# Substitutions in an antibody Fv against a bacterial LigA domain protein

The target is a bacterial extradiol ring-cleavage dioxygenase LigAB LigA subunit domain-containing protein, possibly one domain of it: MTDIDKALLDPTSVFKTPEDVLKAHDLTREQKIEILRRWEYDARELQVADDESMTGGSNNLLQRVLESLSALGYVPDPDKEPPTMQG

The starting antibody Fv: VH: EVQLVESGGGLVQPGRSLRLSCTASGFTFRKAYMSWVRQAPGKGLEWVAEISKQGSITHTEYAESVKGRFTISRDDSKSIVYLQMNSLRTEDTALYYCTRIQLISDRSVGYHYFAMDVWGKGTTVTVSS VL: DIQMTQSPSSVSASVGDRVTITCRASQSLGSSLNWYQQKPGKAPKLLIYAASRLQSGVPSRFSGSGSGTDFTLTISSLQPEDFASYFCQQLDYIPVTFGGGTKVEME

Computed backbone of the complex, before any changes:
Amino acid sequence: MTDIDKALLDPTSVFKTPEDVLKAHDLTREQKIEILRRWEYDARELQVADDESMTGGSNNLLQRVLESLSALGYVPDPDKEPPTMQG
Amino acid sequence: EVQLVESGGGLVQPGRSLRLSCTASGFTFRKAYMSWVRQAPGKGLEWVAEISKQGSITHTEYAESVKGRFTISRDDSKSIVYLQMNSLRTEDTALYYCTRIQLISDRSVGYHYFAMDVWGKGTTVTVSS
Amino acid sequence: DIQMTQSPSSVSASVGDRVTITCRASQSLGSSLNWYQQKPGKAPKLLIYAASRLQSGVPSRFSGSGSGTDFTLTISSLQPEDFASYFCQQLDYIPVTFGGGTKVEME
């Protein structure tokens, strides 16, 4: 049984991959969206850190999270500002 | 006009295969989440399978009663969803509906709701010796 | 799996009657419950989503209420075109499940 509060606080503590969220049948589709949106936030922070790193590793985590959200039918609210930067 | 039209049903013997098709029109098919629901004669509705929109990953889900025997797939260039039904059993006899699962965002509460907002007329599958 | 228990299984009613159909889920759905109408020989049609929100084009005599595990569909004044079967559905959990249906028939 998925610990929803733990997954919302730190998705990687519960799931190995974003795709695993889609397969968690004890979660509702909305709970999956919530977990993946938290993961998107975390993945964007990692992308910034990776861009500053000299390791040069491949980082597709953000893309996998966004594709998993898309697989749930999630789309950004067209009447709201995109989640983002000040310009 | 939004439309879903199923085809490919028929009378088959147990153990045989059929492929159902669902042709979509009137909406952006490549962005749609699609599903199959069946209804045995005189019975209620039973969800069969669903498929997410096509992306780098395509997510599918199946009812336990059909898992391993049925495969849902899609061809976005033709706006068609398929249901490949192998190893058919008499209990698979039903009217098979194609339906669209729509995500509905409620901006006032920030939640997402899901509903089958479009249904086809169905195609009949009869599995009988 | 989420079991959806619908009652009554059938009801005989006359035009103008108030009809109430109930649906109980085996675990909490919050407000995520849908209602469908199915006329004889036709495909189901979405009536209500999110427990209480009318789908576009659905007459206002239809209303939905409830949250958690207990939900109600009400037809405030039955019309001739409302004789049909009605199904509740949860679509949040896999597998997707429907109630057993309620047939509303002419007395």

The site spans helical residues, including R29, E30, I33 and S70 to L72, and the loops at H25 to T28 and G73 to Y74. Bare residue names belong to the target, while H: and L: mark the binder's heavy and light chains, each numbered sequentially. All structures and binding outcomes here are model predictions, not measurements. Each variant is built on and compared with the incumbent, the best design so far.

## 1. H:L103→I and H:F114→E

In CDR-H3, H:L103 rests against G73 and H:F114 against R29. The variant scores far below the start, which remains the incumbent. No reliable complex is predicted. Losing the aromatic ring beside R29 may matter, as may the β-branched isoleucine, but their effects are not separated.

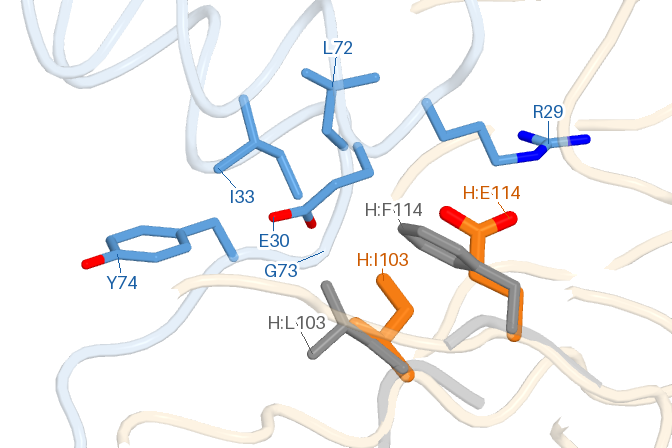
H:F114→E and H:L103→I are overlaid on the earlier pose near R29 and G73, with old side chains gray, new ones orange and target residues blue. In every panel, a dashed line is a polar contact in that particular model; some don't hold up in repeat predictions, and the text doesn't count them.

## 2. H:S52→V and L:L91→D

H:S52 in CDR-H2 touches A71, and L:L91 in CDR-L3 hydrogen-bonds to R29 through its backbone. Computed binding drops sharply, and the pair is discarded. The model cannot place this variant with confidence. Valine may crowd A71, or aspartate may be costly to bury even near an arginine.

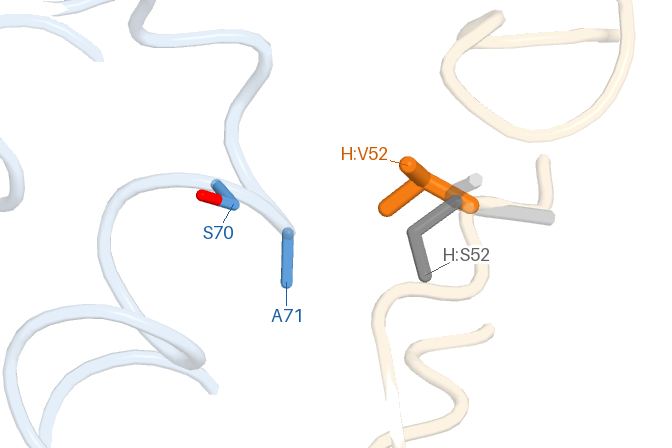
H:S52→V is shown beside S70 and A71.

## 3. H:K53→I and L:Y93→K

H:K53 in CDR-H2 touches and hydrogen-bonds to S70, while L:Y93 in CDR-L3 lies along D26, L27 and T28. This variant scores above the start and becomes the incumbent.

H:I53 keeps the S70 contact without the bond. L:K93 bonds to the D26 backbone and still meets L27 and T28. Elsewhere, H:H59 reaches K23 and H:L103 reaches Y74. Broader packing may explain the gain, though neither substitution can be credited alone.

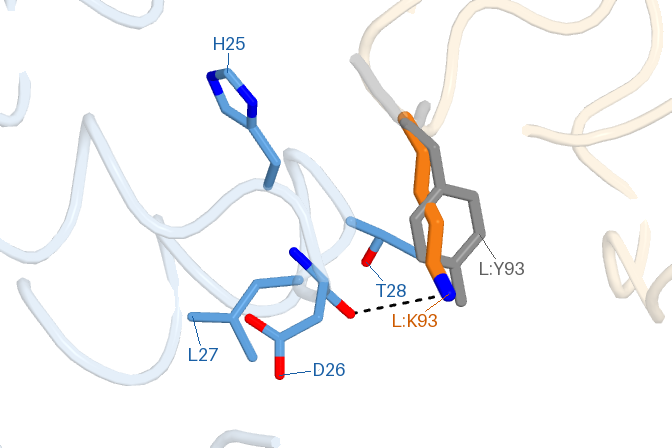
L:Y93→K is shown along the target loop from H25 to T28.

## 4. H:Y33→L and H:H59→Y

H:Y33 in CDR-H1 covers A71 and L72, and H:H59 in CDR-H2 contacts L22 and K23. Computed binding goes up, so both substitutions carry forward.

H:L33 sits against L72, while H:Y59 touches L22 and hydrogen-bonds to its backbone. The gain could come from a better nonpolar fit between the leucines, from tyrosine's longer reach, or from both.

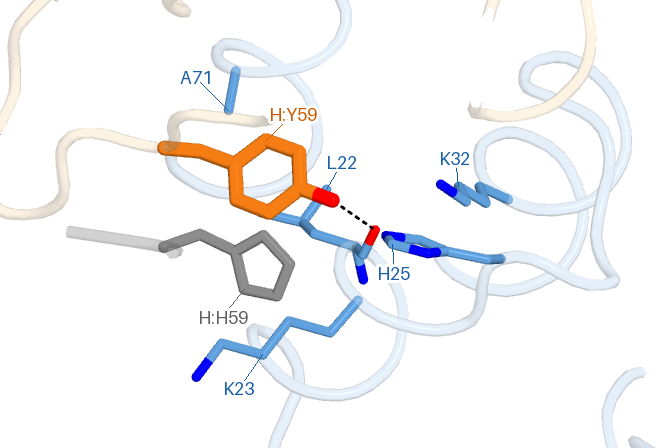
H:H59→Y is shown near L22, K23 and A71.

## 5. H:D117→S and L:L91→F

H:D117 in CDR-H3 has no stable target contact; L:L91 makes its backbone bond to R29. The result scores far below the incumbent and is dropped.

L:F91 leans on R29 without that bond, the pose shifts, and packing is lost between L:K93 and D26 and between L:I94 and H25. The larger ring plausibly displaces CDR-L3, although H:D117 could also support the shape of CDR-H3.

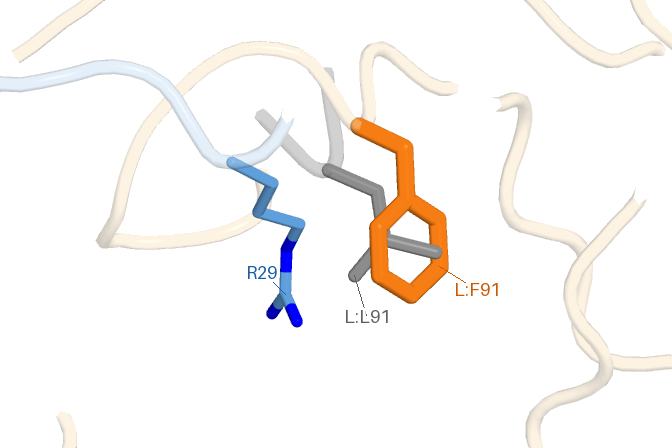
L:L91→F is shown beside R29.

## 6. H:Y59→H and H:S105→T

H:Y59 touches L22 and bonds to its backbone, while H:S105 in CDR-H3 only grazes T84. Computed binding is about unchanged, and the incumbent stays.

H:H59 retains the packing but not the bond, and H:T105 makes no lasting contact. In the shifted pose, H:R107 forms a salt bridge with D77. Either the L22 bond contributes little or other changes offset its loss.

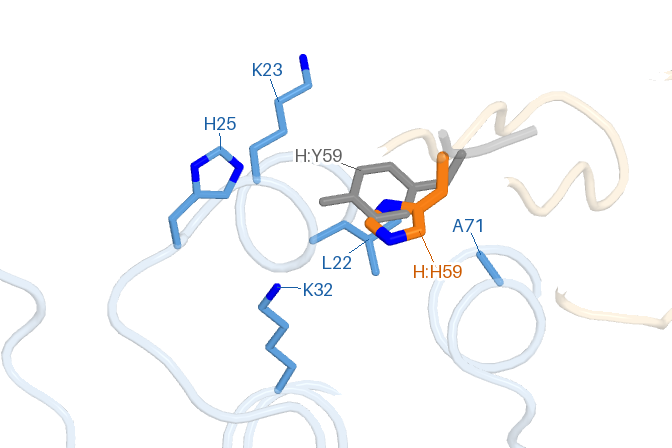
H:Y59→H is shown near L22, K23 and H25.

## 7. H:Y59→H and H:H112→Y

H:Y59 sits at L22. H:H112 in CDR-H3 nestles among E30, I33 and Y74, bonding to E30 through both backbone and side chain. Computed binding falls steeply, and neither substitution is kept.

No dependable pose emerges. Since H:H59 is tolerated in variant 6, H:Y112 is the likelier cause, perhaps because tyrosine cannot reproduce histidine's bonding geometry at E30.

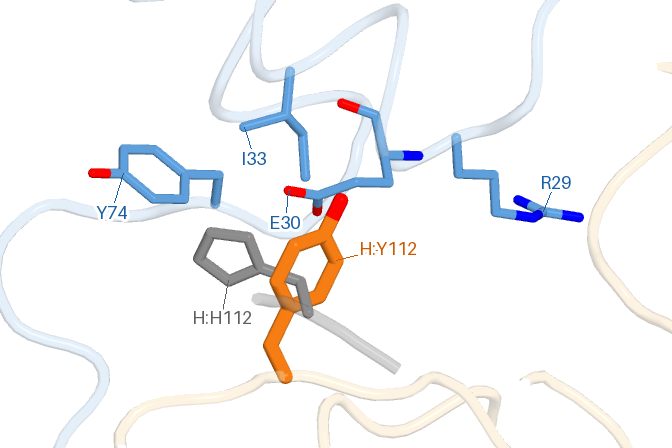
H:H112→Y is overlaid on the earlier pose near E30, I33 and Y74.

## 8. H:L103→G and L:R53→T

H:L103 contacts G73 and Y74, whereas L:R53 in CDR-L2 has no consistent target partner. The variant scores roughly level with the incumbent, which is retained.

H:G103 only brushes G73 and V75. As the pose moves, H:Q54 meets S70, the H:S56 backbone bonds to E67, and H:R107 pairs with D77, while H:Y59 loses its L22 bond. The new contacts may compensate for the missing leucine.

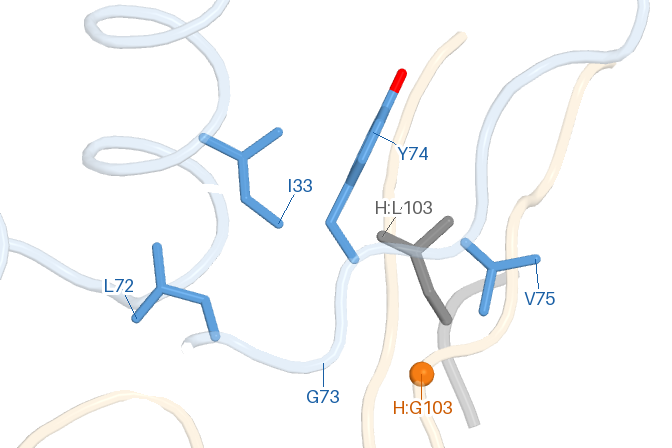
H:L103→G is shown beside G73, Y74 and V75.

## 9. H:L33→V and H:I101→L

H:L33 rests on L72, and H:I101 in CDR-H3 lightly touches R29. Computed binding goes down by a wide margin; the incumbent stands.

H:V33 merely skims A71, L72 and G73, and H:L101 remains marginal at R29. The pose shifts, bringing H:Q54 into a hydrogen bond with E19. Valine may be too short to fill the space at L72, though altered branching at H:101 could also disturb its loop.

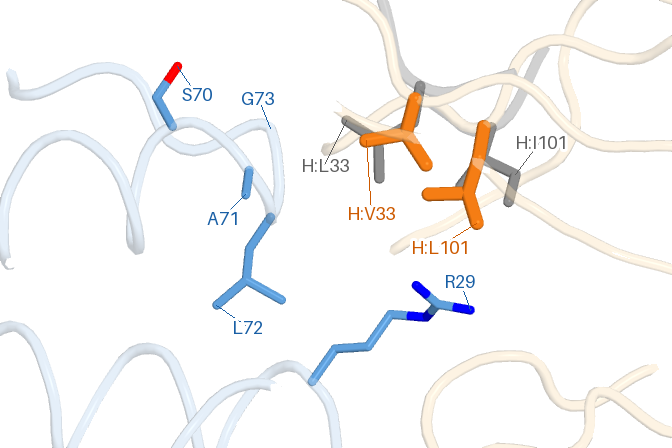
H:L33→V and H:I101→L are shown with R29, A71 and L72.

## 10. H:L103→I and L:L91→R

H:L103 lies against G73 and Y74, and the L:L91 backbone binds R29. This pair scores far below the incumbent and is set aside.

The prediction yields no trustworthy pose. An arginine beside R29 would add bulk and charge repulsion. However, H:I103 also appears in variant 1, so it may contribute to both losses.

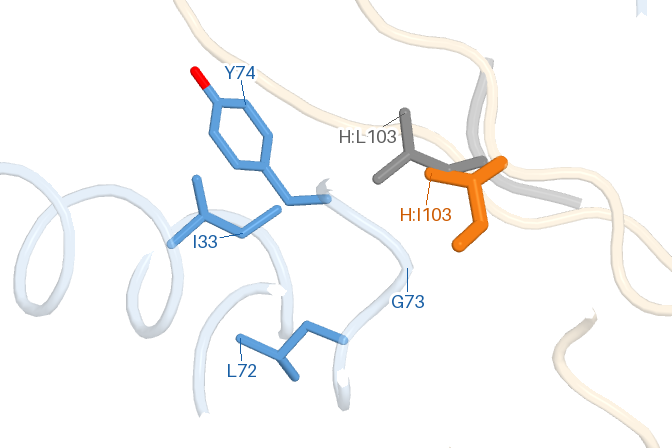
H:L103→I is overlaid on the earlier pose near G73 and Y74.

## 11. H:Q102→P and H:L103→G

In CDR-H3, H:Q102 has no persistent target contact, while its neighbor H:L103 meets G73 and Y74. A large fall in computed binding leaves the incumbent in place.

H:P102 makes no stable contact either, and H:G103 grazes G73. The pose changes, H:Y59 loses its L22 bond, and H:E61 lets go of H25. Because glycine is tolerated in variant 8, proline probably distorts the loop, alone or together with that glycine.

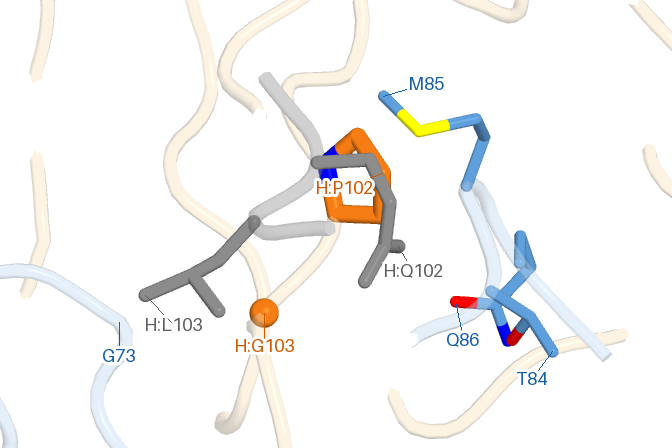
H:Q102→P and H:L103→G are shown near G73 and T84 to Q86, with the old binder overlaid on the new pose.

## 12. H:S105→T and L:K93→Y

H:S105 brushes T84; L:K93 runs along D26 to T28 and bonds to the D26 backbone. The variant scores above the incumbent and replaces it.

L:Y93 covers the same stretch without the bond, and H:T105 has no steady partner. L:L91 now packs against R29, H:Q54 meets S70, and the H:S56 backbone bonds to E67, although H:Y59 loses its L22 bond. With H:T105 bringing no evident gain in variant 6, tyrosine's broad ring is the likelier contributor. That also suggests H:I53 drives the gain in variant 3.

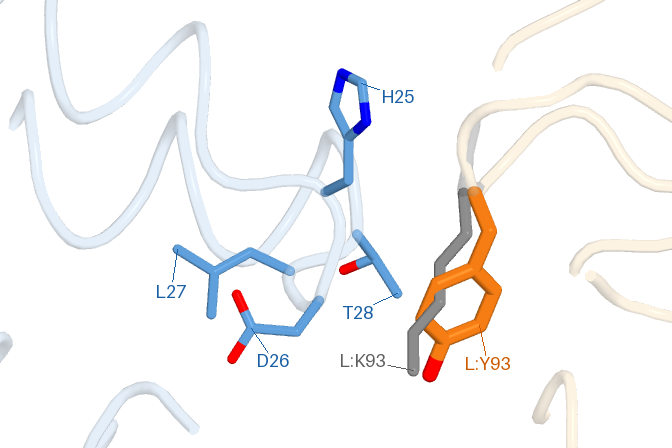
L:K93→Y is shown along D26, L27 and T28.

## 13. H:I57→T and H:F114→Y

H:I57 in CDR-H2 touches E19 and E67, and H:F114 lies against R29 and I33. Computed binding hardly moves, so the incumbent holds.

H:T57 loses those contacts, while H:Y114 stays on R29 and bonds to the L72 backbone. H:I53 gains backbone bonds to S70 and A71, and H:Y59 regains its L22 bond, but H:S56 releases E67 and H:Q54 leaves S70. Gains and losses appear to cancel.

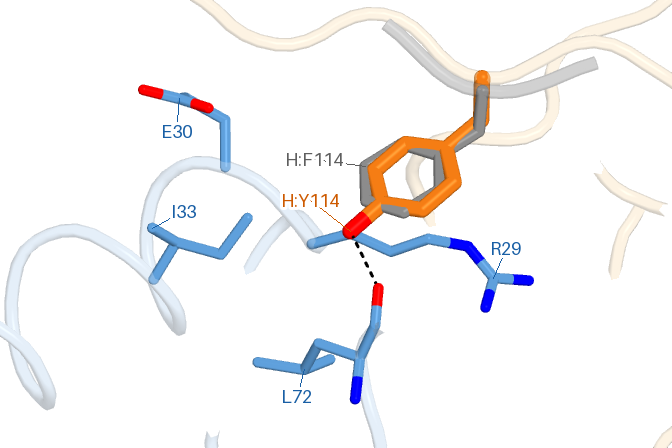
H:F114→Y is shown among R29, I33 and L72.

## 14. H:Q54→E and H:H112→Y

H:Q54 in CDR-H2 contacts E67, S70 and A71, while H:H112 bonds to E30 and touches I33 and Y74. The variant scores below the incumbent and is not kept.

H:E54 has no stable contact, possibly because E67 repels it. H:Y112 preserves the packing and bonds to R37, but the E30 bonds disappear, as does the packing of L:L91 on R29. Together with variant 7, this suggests that histidine suits the position better.

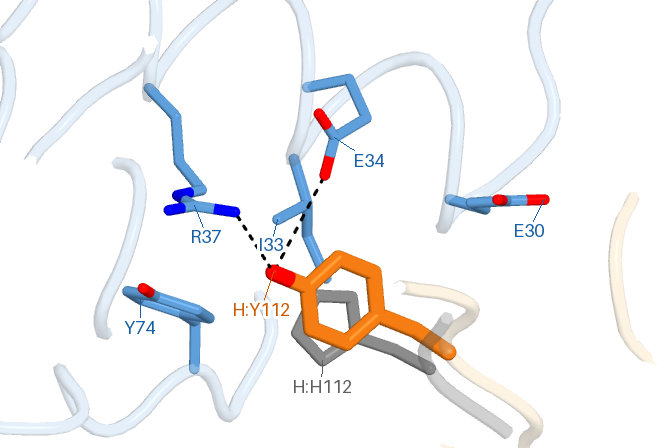
H:H112→Y is shown among E30, I33, R37 and Y74.

## 15. H:S52→W and L:D92→L

H:S52 touches A71 and bonds to its backbone. L:D92 in CDR-L3 rests on T28 and shares a main-chain hydrogen bond with R29. Computed binding drops heavily, and the incumbent remains.

The model settles on no convincing pose. Tryptophan may not fit beside A71, and leucine may suit the polar surroundings of T28 poorly.

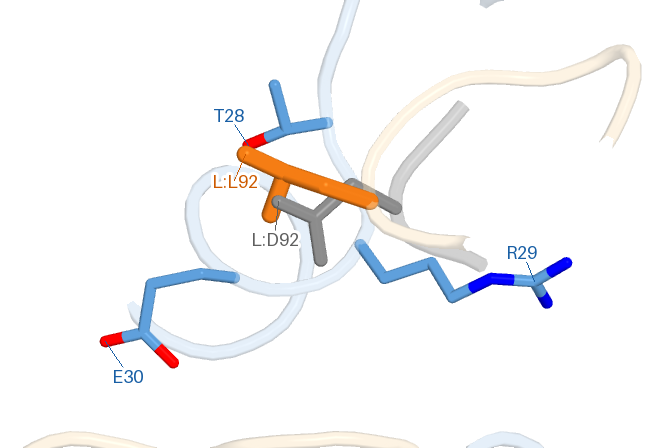
L:D92→L is shown beside T28, R29 and E30.

## Final design and predicted preferences

Variant 12 is the best overall, scoring far above the start with a confidently predicted interface. It carries H:Y33→L, H:K53→I, H:H59→Y and H:S105→T, with the light chain back at its starting sequence.

The final Fv: VH: EVQLVESGGGLVQPGRSLRLSCTASGFTFRKALMSWVRQAPGKGLEWVAEISIQGSITYTEYAESVKGRFTISRDDSKSIVYLQMNSLRTEDTALYYCTRIQLITDRSVGYHYFAMDVWGKGTTVTVSS VL: DIQMTQSPSSVSASVGDRVTITCRASQSLGSSLNWYQQKPGKAPKLLIYAASRLQSGVPSRFSGSGSGTDFTLTISSLQPEDFASYFCQQLDYIPVTFGGGTKVEME

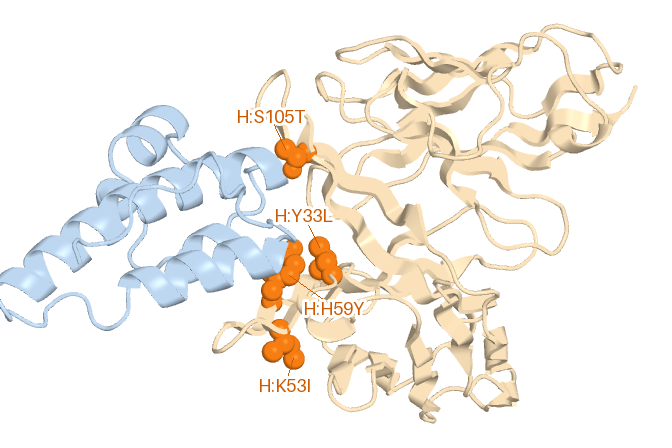
The final complex shows the target in pale blue and the binder in pale orange, with side chains that differ from the start as orange spheres.

The predictions favor a binder that surrounds R29 and E30. Acidic H:E50 forms a salt bridge with R29, an aromatic ring at H:114 lies against it, and the backbones of L:L91 and L:D92 bond to it. Histidine at H:112 holds E30. Along the adjoining loop, tyrosine appears preferable to lysine at L:93, while L:I94 and H:E61 meet H25.

Around S70 to L72, the favored designs have leucine at H:33, small polar serine at H:52, isoleucine at H:53 and neutral glutamine at H:54. Positions H:57, H:59 and H:105 look more permissive, and H:103 can accept glycine.

The predictions disfavor variants with charged or aromatic residues at L:91, tyrosine at H:112, glutamate at H:54 or H:114, larger side chains at H:52, valine at H:33, proline at H:102, isoleucine at H:103 or leucine at L:92. Because every variant pairs substitutions, these single-position preferences remain inferences.